# Tuning a nanobody against a Methylophaga peptidase C39 protein

The target was a peptidase C39 domain-containing protein from Methylophaga.

Target sequence: MNSQSNYWAIVQEETTGCGIAACANLAQISYAEAKQLANSLGIYAEDKRLWSETAHIRQLLSALNIAASKKQTAFDSWDKLPEKALIALKWREKSGNAFWHWAVFIRQGNDAIVIDSAQRLKSPIRTDFGRMKPKWFIEVE

Starting nanobody, numbered sequentially along the chain: EVQLVESGGGVVQPGGSLRLSCVASRIDVSQSNMAWYRQTPGNQRDWLATILITGKLLYADSVKGRFTVSRDNAKNTVYLQMNSLRPEDTALYYCRDSINQYWGQGTLVTVSS

Predicted complex (target, then binder):
Amino acid sequence: MNSQSNYWAIVQEETTGCGIAACANLAQISYAEAKQLANSLGIYAEDKRLWSETAHIRQLLSALNIAASKKQTAFDSWDKLPEKALIALKWREKSGNAFWHWAVFIRQGNDAIVIDSAQRLKSPIRTDFGRMKPKWFIEVE
Amino acid sequence: EVQLVESGGGVVQPGGSLRLSCVASRIDVSQSNMAWYRQTPGNQRDWLATILITGKLLYADSVKGRFTVSRDNAKNTVYLQMNSLRPEDTALYYCRDSINQYWGQGTLVTVSS
């Protein structure tokens, strides 16, 4: 791709669907397509494990033929992120458990965006990097 | 540069069948997620069927059991076999290369009694 970010960003169509939408954005398929694939694997948006563990999103990525690093890497700075990554936003801990919001980081040349599928945002394409506090990321290919 | 050219649309009576073709150039259909969509005036494009790069087939509930997506890698072509057509299937049908984000120009299907 010749250095311009493409603007087809998928908004989640279920309240807790950010993990499914993140995979849809990485595969550049619709939310409906990603949801049908996920559901066929027993992965549902309302399952809390989708945003409190990584196993479901990794299974969905594998079914989409998207390679993902086995390693979660602590976030340091935006400049050090790989060209594509899943990022954990809105990190929260409750009763010894962690929860987060999935989003996708994409770098194309000198331009970078976060695709945040949350329904209440005015735009799913975010560049307000100072407001986003990722906890960690997973590199994807 | 990349082109997706749909064909096979036409006028058919309810209960009839059509096969749509999408011939791709400058991309390999086996290396992308290839999808069919349709659009009626004043509405957004509706997803119908997809053949994933892995070969997995996905169908919208509205067409499951009636439509079949397939591809022929030697001809670099994706097909949509549409059976048991209904008046509500009348639409402009589009092929999409999801990974490279290309759309075809569309082929019109009219199902009329």

Every structure and binding outcome here was computed rather than measured.

## Step 1: K56H

With K56H in the binder's CDR2 loop, predicted affinity rose sharply. Lysine had rested against target L37, and histidine kept that contact while also reaching target A63. Elsewhere, binder T54 gained a hydrogen bond to the A63 backbone, and framework residue W47 met target Q36. A compact ring may have suited this nonpolar, helical patch better than a flexible, charged chain. The variant became the running best.

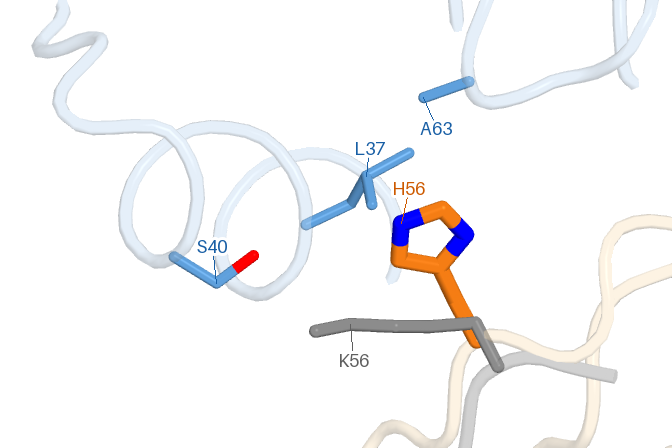
K56H with the old side chain in gray, the new one in orange, and target L37, S40 and A63 in blue. Here and below, any dashes link polar atoms that lie close in one sampled model; only those that persist from model to model count as bonds in the text.

## Step 2: A35G and Y59K

A35G and Y59K yielded a binder predicted to grip less firmly than the running best. In CDR1, glycine gave up alanine's faint contact with target E33. In CDR2, tyrosine had grazed target Q36, whereas K59 hydrogen-bonded to it through the backbone. However, binder H56 lost its contacts with target L37 and A63, and binder T54 lost its hydrogen bond. Neither substitution could be blamed alone, and both were dropped.

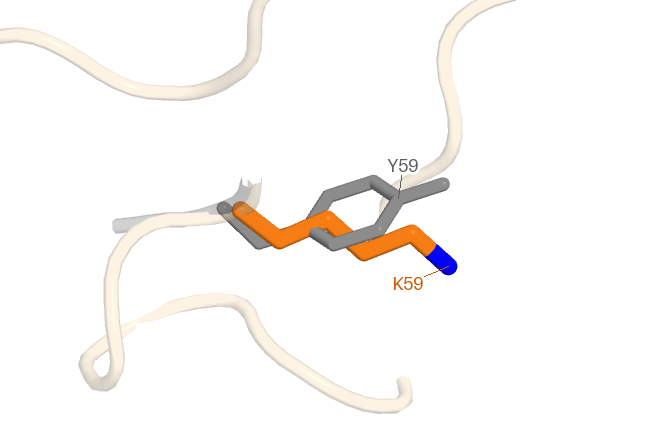
Y59K, with no target residue close enough to draw.

## Step 3: L52F

Between the running best and the L52F variant, the better predicted binder by far was the running best. This CDR2 leucine had nestled against target L37 and L64, but with phenylalanine the binder could not be placed reliably. Both side chains are hydrophobic, so size or shape was the likely problem.

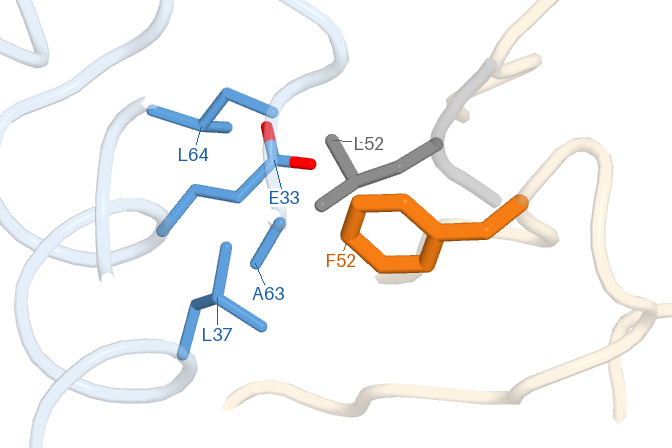
L52F beside target E33, L37, A63 and L64.

## Step 4: N33I

The computed effect of N33I in CDR1 was detrimental. Isoleucine preserved the contact with target I29 but could not replace asparagine's hydrogen bond to the backbone of target A27. The binder gained contacts with target W8, E33 and Q28, while CDR2 lost some with target A63, L64 and N65. Asparagine, which may have helped seat the binder, was retained.

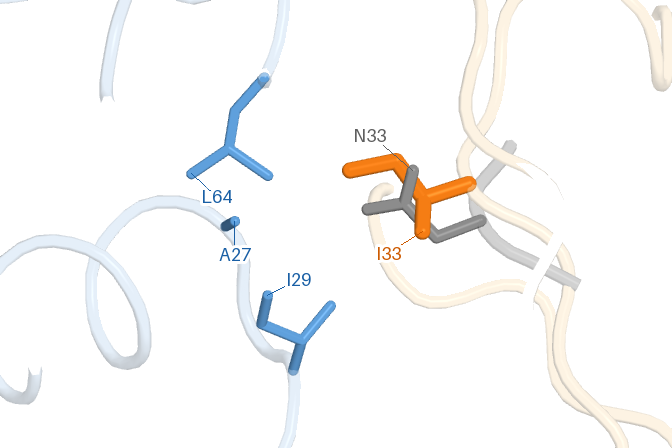
N33I beside target A27, I29 and L64.

## Step 5: I53V

In predicted affinity, I53V marked no real departure from the running best. Shortening this CDR2 side chain reduced its contact with target N65 to a light touch, suggesting that the contact contributed little. Isoleucine stayed.

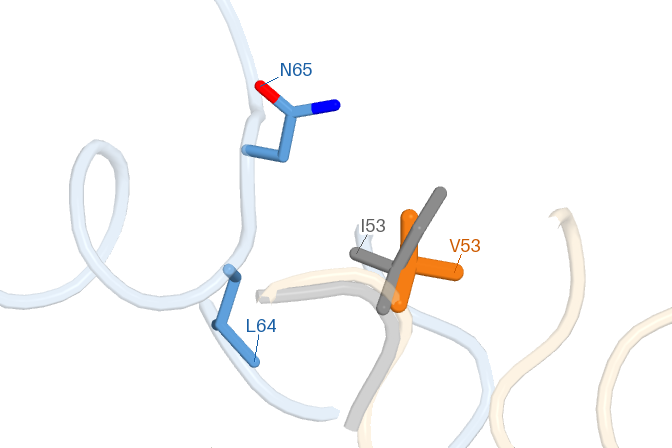
I53V beside target L64 and N65.

## Step 6: L58F

With L58F, expected affinity fell steeply. The CDR2 leucine had lain along a target helix, against E33, Q36 and L37, and the variant had no dependable binding arrangement. A rigid aromatic ring probably fitted that surface poorly.

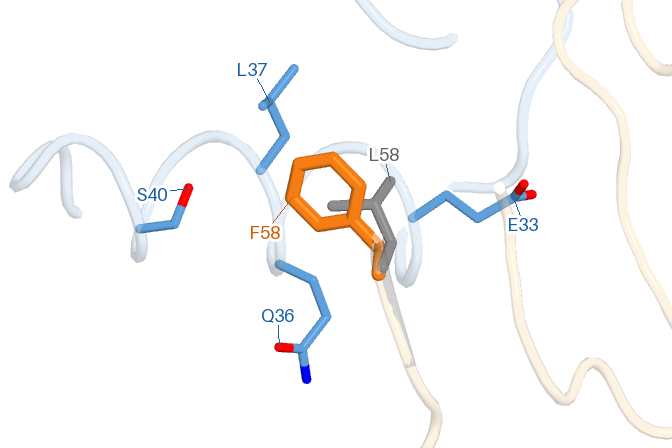
L58F laid onto the earlier design's pose, with target E33, Q36, L37 and S40.

## Step 7: T54Y

T54Y produced a binder modelled to hold far less firmly than the running best. This CDR2 threonine had touched target A63, L64 and N65 and hydrogen-bonded to the A63 backbone. With tyrosine, the binder's placement became uncertain, perhaps because the large ring could not be accommodated at the end of the target helix.

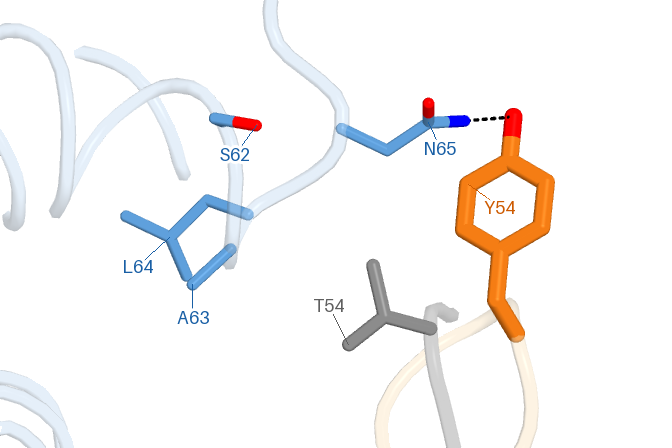
T54Y beside target S62, A63, L64 and N65.

## Step 8: R96M

Of the running best and the R96M variant, the running best was predicted to bind much better. The CDR3 arginine had only brushed target W8 and Q28, and methionine made no consistent contact. Such faint contacts did not explain so large a loss.

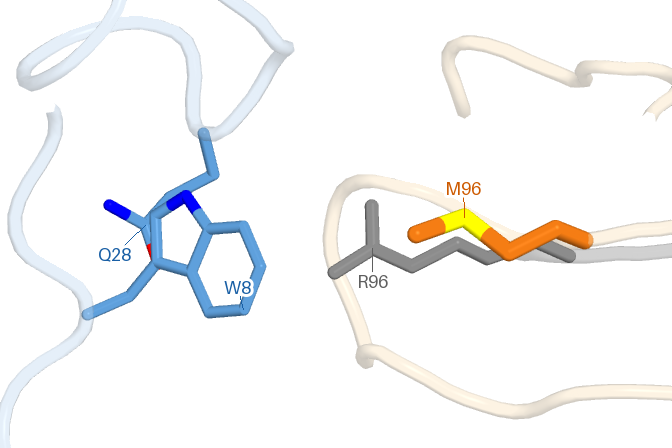
R96M with target W8 and Q28.

## Step 9: L58R

The effect of L58R on predicted binding was severely detrimental. Leucine's fit against target E33, Q36 and L37 gave way to an unreliable complex. Although arginine can pair with glutamate, this site apparently favored a compact hydrophobic group over a long, charged one.

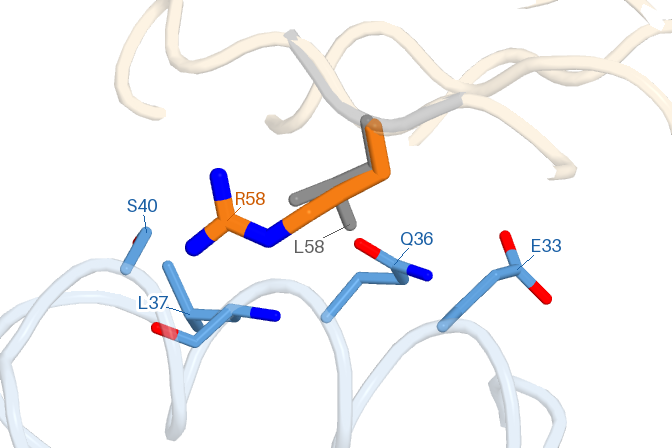
L58R laid onto the earlier design's pose, with target E33, Q36, L37 and S40.

## Step 10: L58F and Q101L

Computed affinity for L58F with Q101L showed a large decline from the running best, and the binder could not be positioned with confidence. In CDR3, Q101 had touched target N6 and Y7 and hydrogen-bonded to target Q28 and the N6 backbone, bonds a leucine side chain cannot form. Because L58F had already been damaging alone, the cost of Q101L remained unknown.

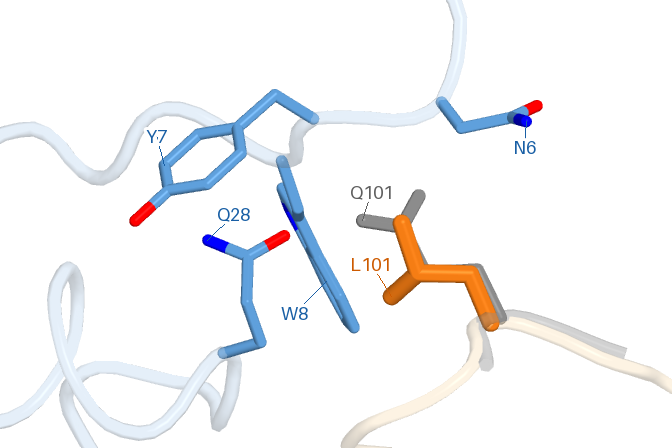
Q101L laid onto the earlier design's pose, with target N6, Y7, W8 and Q28.

## Step 11: N33I and H56I

With N33I and H56I together, predicted affinity dropped greatly, and the binder adopted a different pose. Its residue 33 left target A27 and I29 to skim D111, I113 and T127, while its residue 56 traded target L37 and A63 for Y7 and Q108. Altering two contact points at once may have undermined the original arrangement, though H56I was never tested alone.

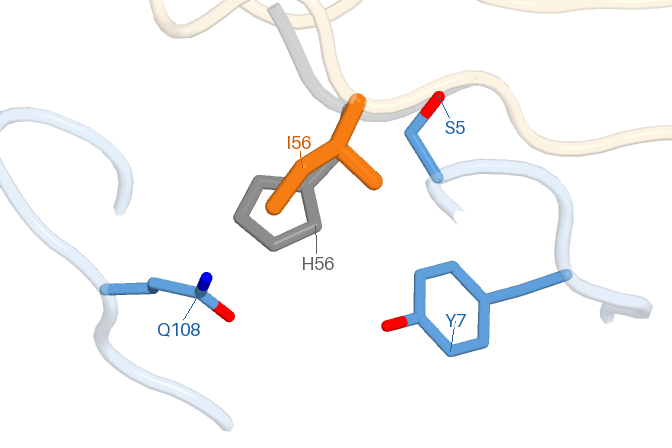
H56I with the old binder laid onto the new pose, beside target S5, Y7 and Q108.

## Step 12: L58N

L58N gave a binder expected to grip far more weakly than the running best. No trustworthy arrangement replaced leucine's contacts with target E33, Q36 and L37. Asparagine is close to leucine in size but polar, so alongside phenylalanine and arginine it suggested that both shape and hydrophobicity mattered here.

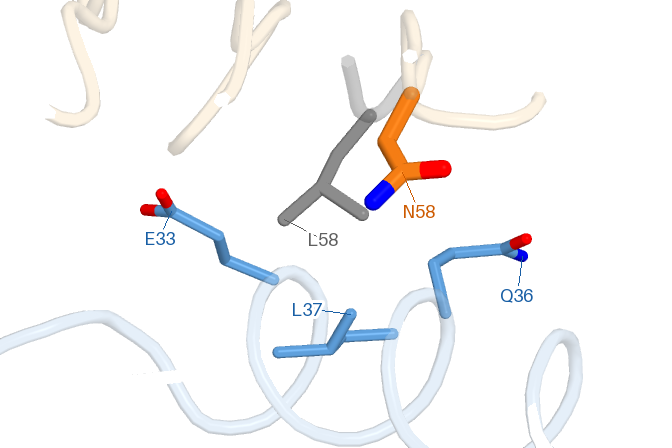
L58N beside target E33, Q36 and L37.

## Step 13: S98I

Between the running best and the S98I variant, the prediction strongly favored the running best. This CDR3 serine had lightly touched target Q28 and I29, and isoleucine left the binding mode unresolved. A branched, nonpolar side chain may have been awkward here, but the slight original contacts offered little explanation.

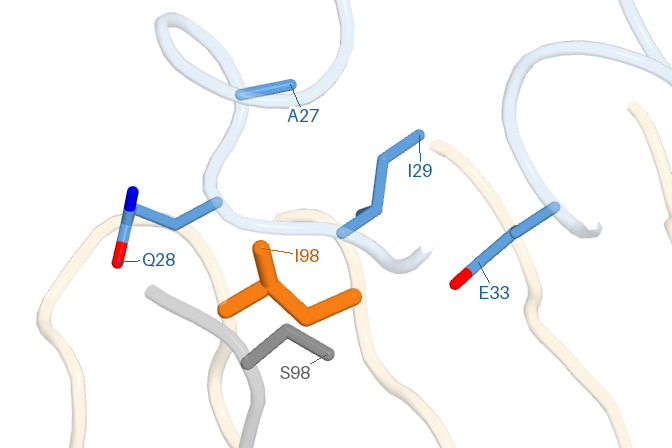
S98I beside target A27, Q28, I29 and E33.

## Step 14: T50H

The modelled effect of T50H on binding was very unfavorable. The CDR2 threonine had both pressed against target E33 and hydrogen-bonded to it, whereas the variant found no convincing fit. Histidine can also form hydrogen bonds, so its bulk or geometry was the likelier obstacle.

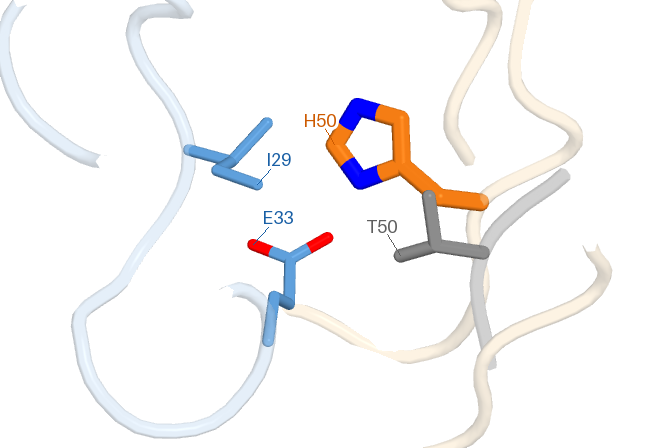
T50H beside target I29 and E33.

## Step 15: N33G and Q101T

For N33G with Q101T, predicted affinity registered a steep decline from the running best, and the complex was poorly defined. Glycine removed the side chain that had engaged target A27 and I29. Threonine may have been too short to reproduce glutamine's bonds to target N6 and Q28. The two effects could not be separated, and the running best still carried only K56H.

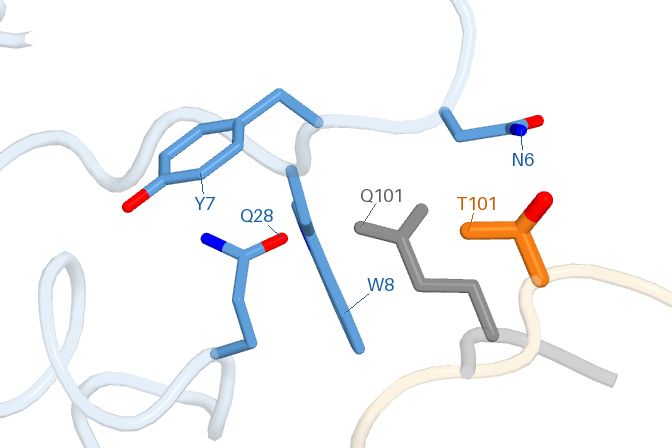
Q101T laid onto the earlier design's pose, with target N6, Y7, W8 and Q28.

## Step 16: S98K and I99R

With S98K and I99R in CDR3, predicted affinity increased. Where serine had only grazed the target, K98 lay against target I29 and formed a salt bridge with E33. Binder residue 99 merely exchanged a faint contact with target A27 for one with Q28. Binder W47 gained a hydrogen bond to target E33 but lost contact with A32 and Q36, and binder T50 stopped pressing against E33.

Lysine plausibly suited the site by offering a hydrocarbon stem to the isoleucine and a positive tip to the glutamate, although neither substitution was isolated. Both were carried forward.

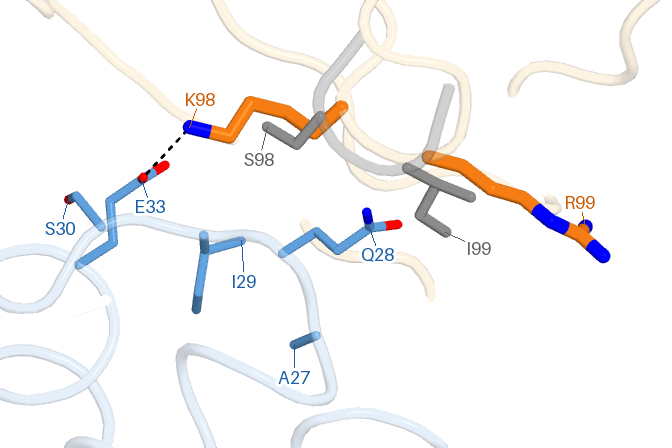
S98K and I99R beside target A27, Q28, I29, S30 and E33.

## Step 17: T54L

T54L yielded a binder predicted to grip more firmly than the running best. Leucine kept threonine's contacts with target A63 and N65 but gave up the hydrogen bond to the A63 backbone, and binder H56 also lost touch with A63. The contacts alone did not explain the gain. Leucine may have buried more nonpolar surface without tyrosine's rigid bulk. The substitution was kept.

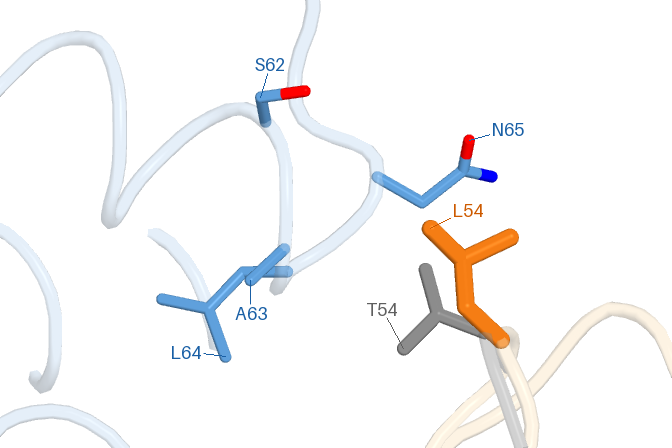
T54L beside target S62, A63, L64 and N65.

## The resulting design

The overall best design combined T54L, K56H, S98K and I99R. It had a confidently modelled interface and was predicted to bind far better than the starting nanobody.

Final sequence: EVQLVESGGGVVQPGGSLRLSCVASRIDVSQSNMAWYRQTPGNQRDWLATILILGHLLYADSVKGRFTVSRDNAKNTVYLQMNSLRPEDTALYYCRDKRNQYWGQGTLVTVSS

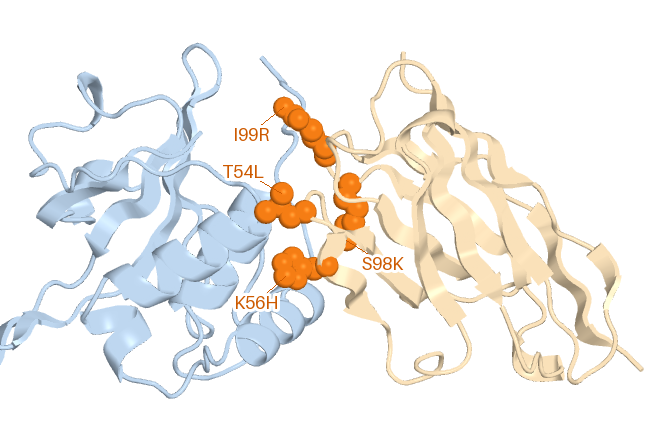
The whole final complex, with the target in pale blue, the binder in pale orange and side chains that differ from the start as orange spheres.

## What this target wants from a binder

The predictions favored moderately sized side chains in CDR2 against the target's helices. That meant leucine at binder position 52 against target L37 and L64, at 54 against A63 and N65, and at 58 along E33, Q36 and L37. Histidine was preferred to lysine at binder position 56, while 53 accepted isoleucine or valine.

Around target E33, they favored polar partners: hydrogen bonds from binder W47 and T50, and a salt bridge from K98, which arrived together with R99. They also supported keeping binder N33, which bonded to the backbone of target A27, and R96, whose role was unexplained. Binder Q101 was never changed alone, so its importance remained open.

The substitutions to avoid, by these predictions, were those that put aromatic rings at binder positions 50, 52, 54 or 58, polar or charged side chains at 58, or isoleucine at 33 or 98.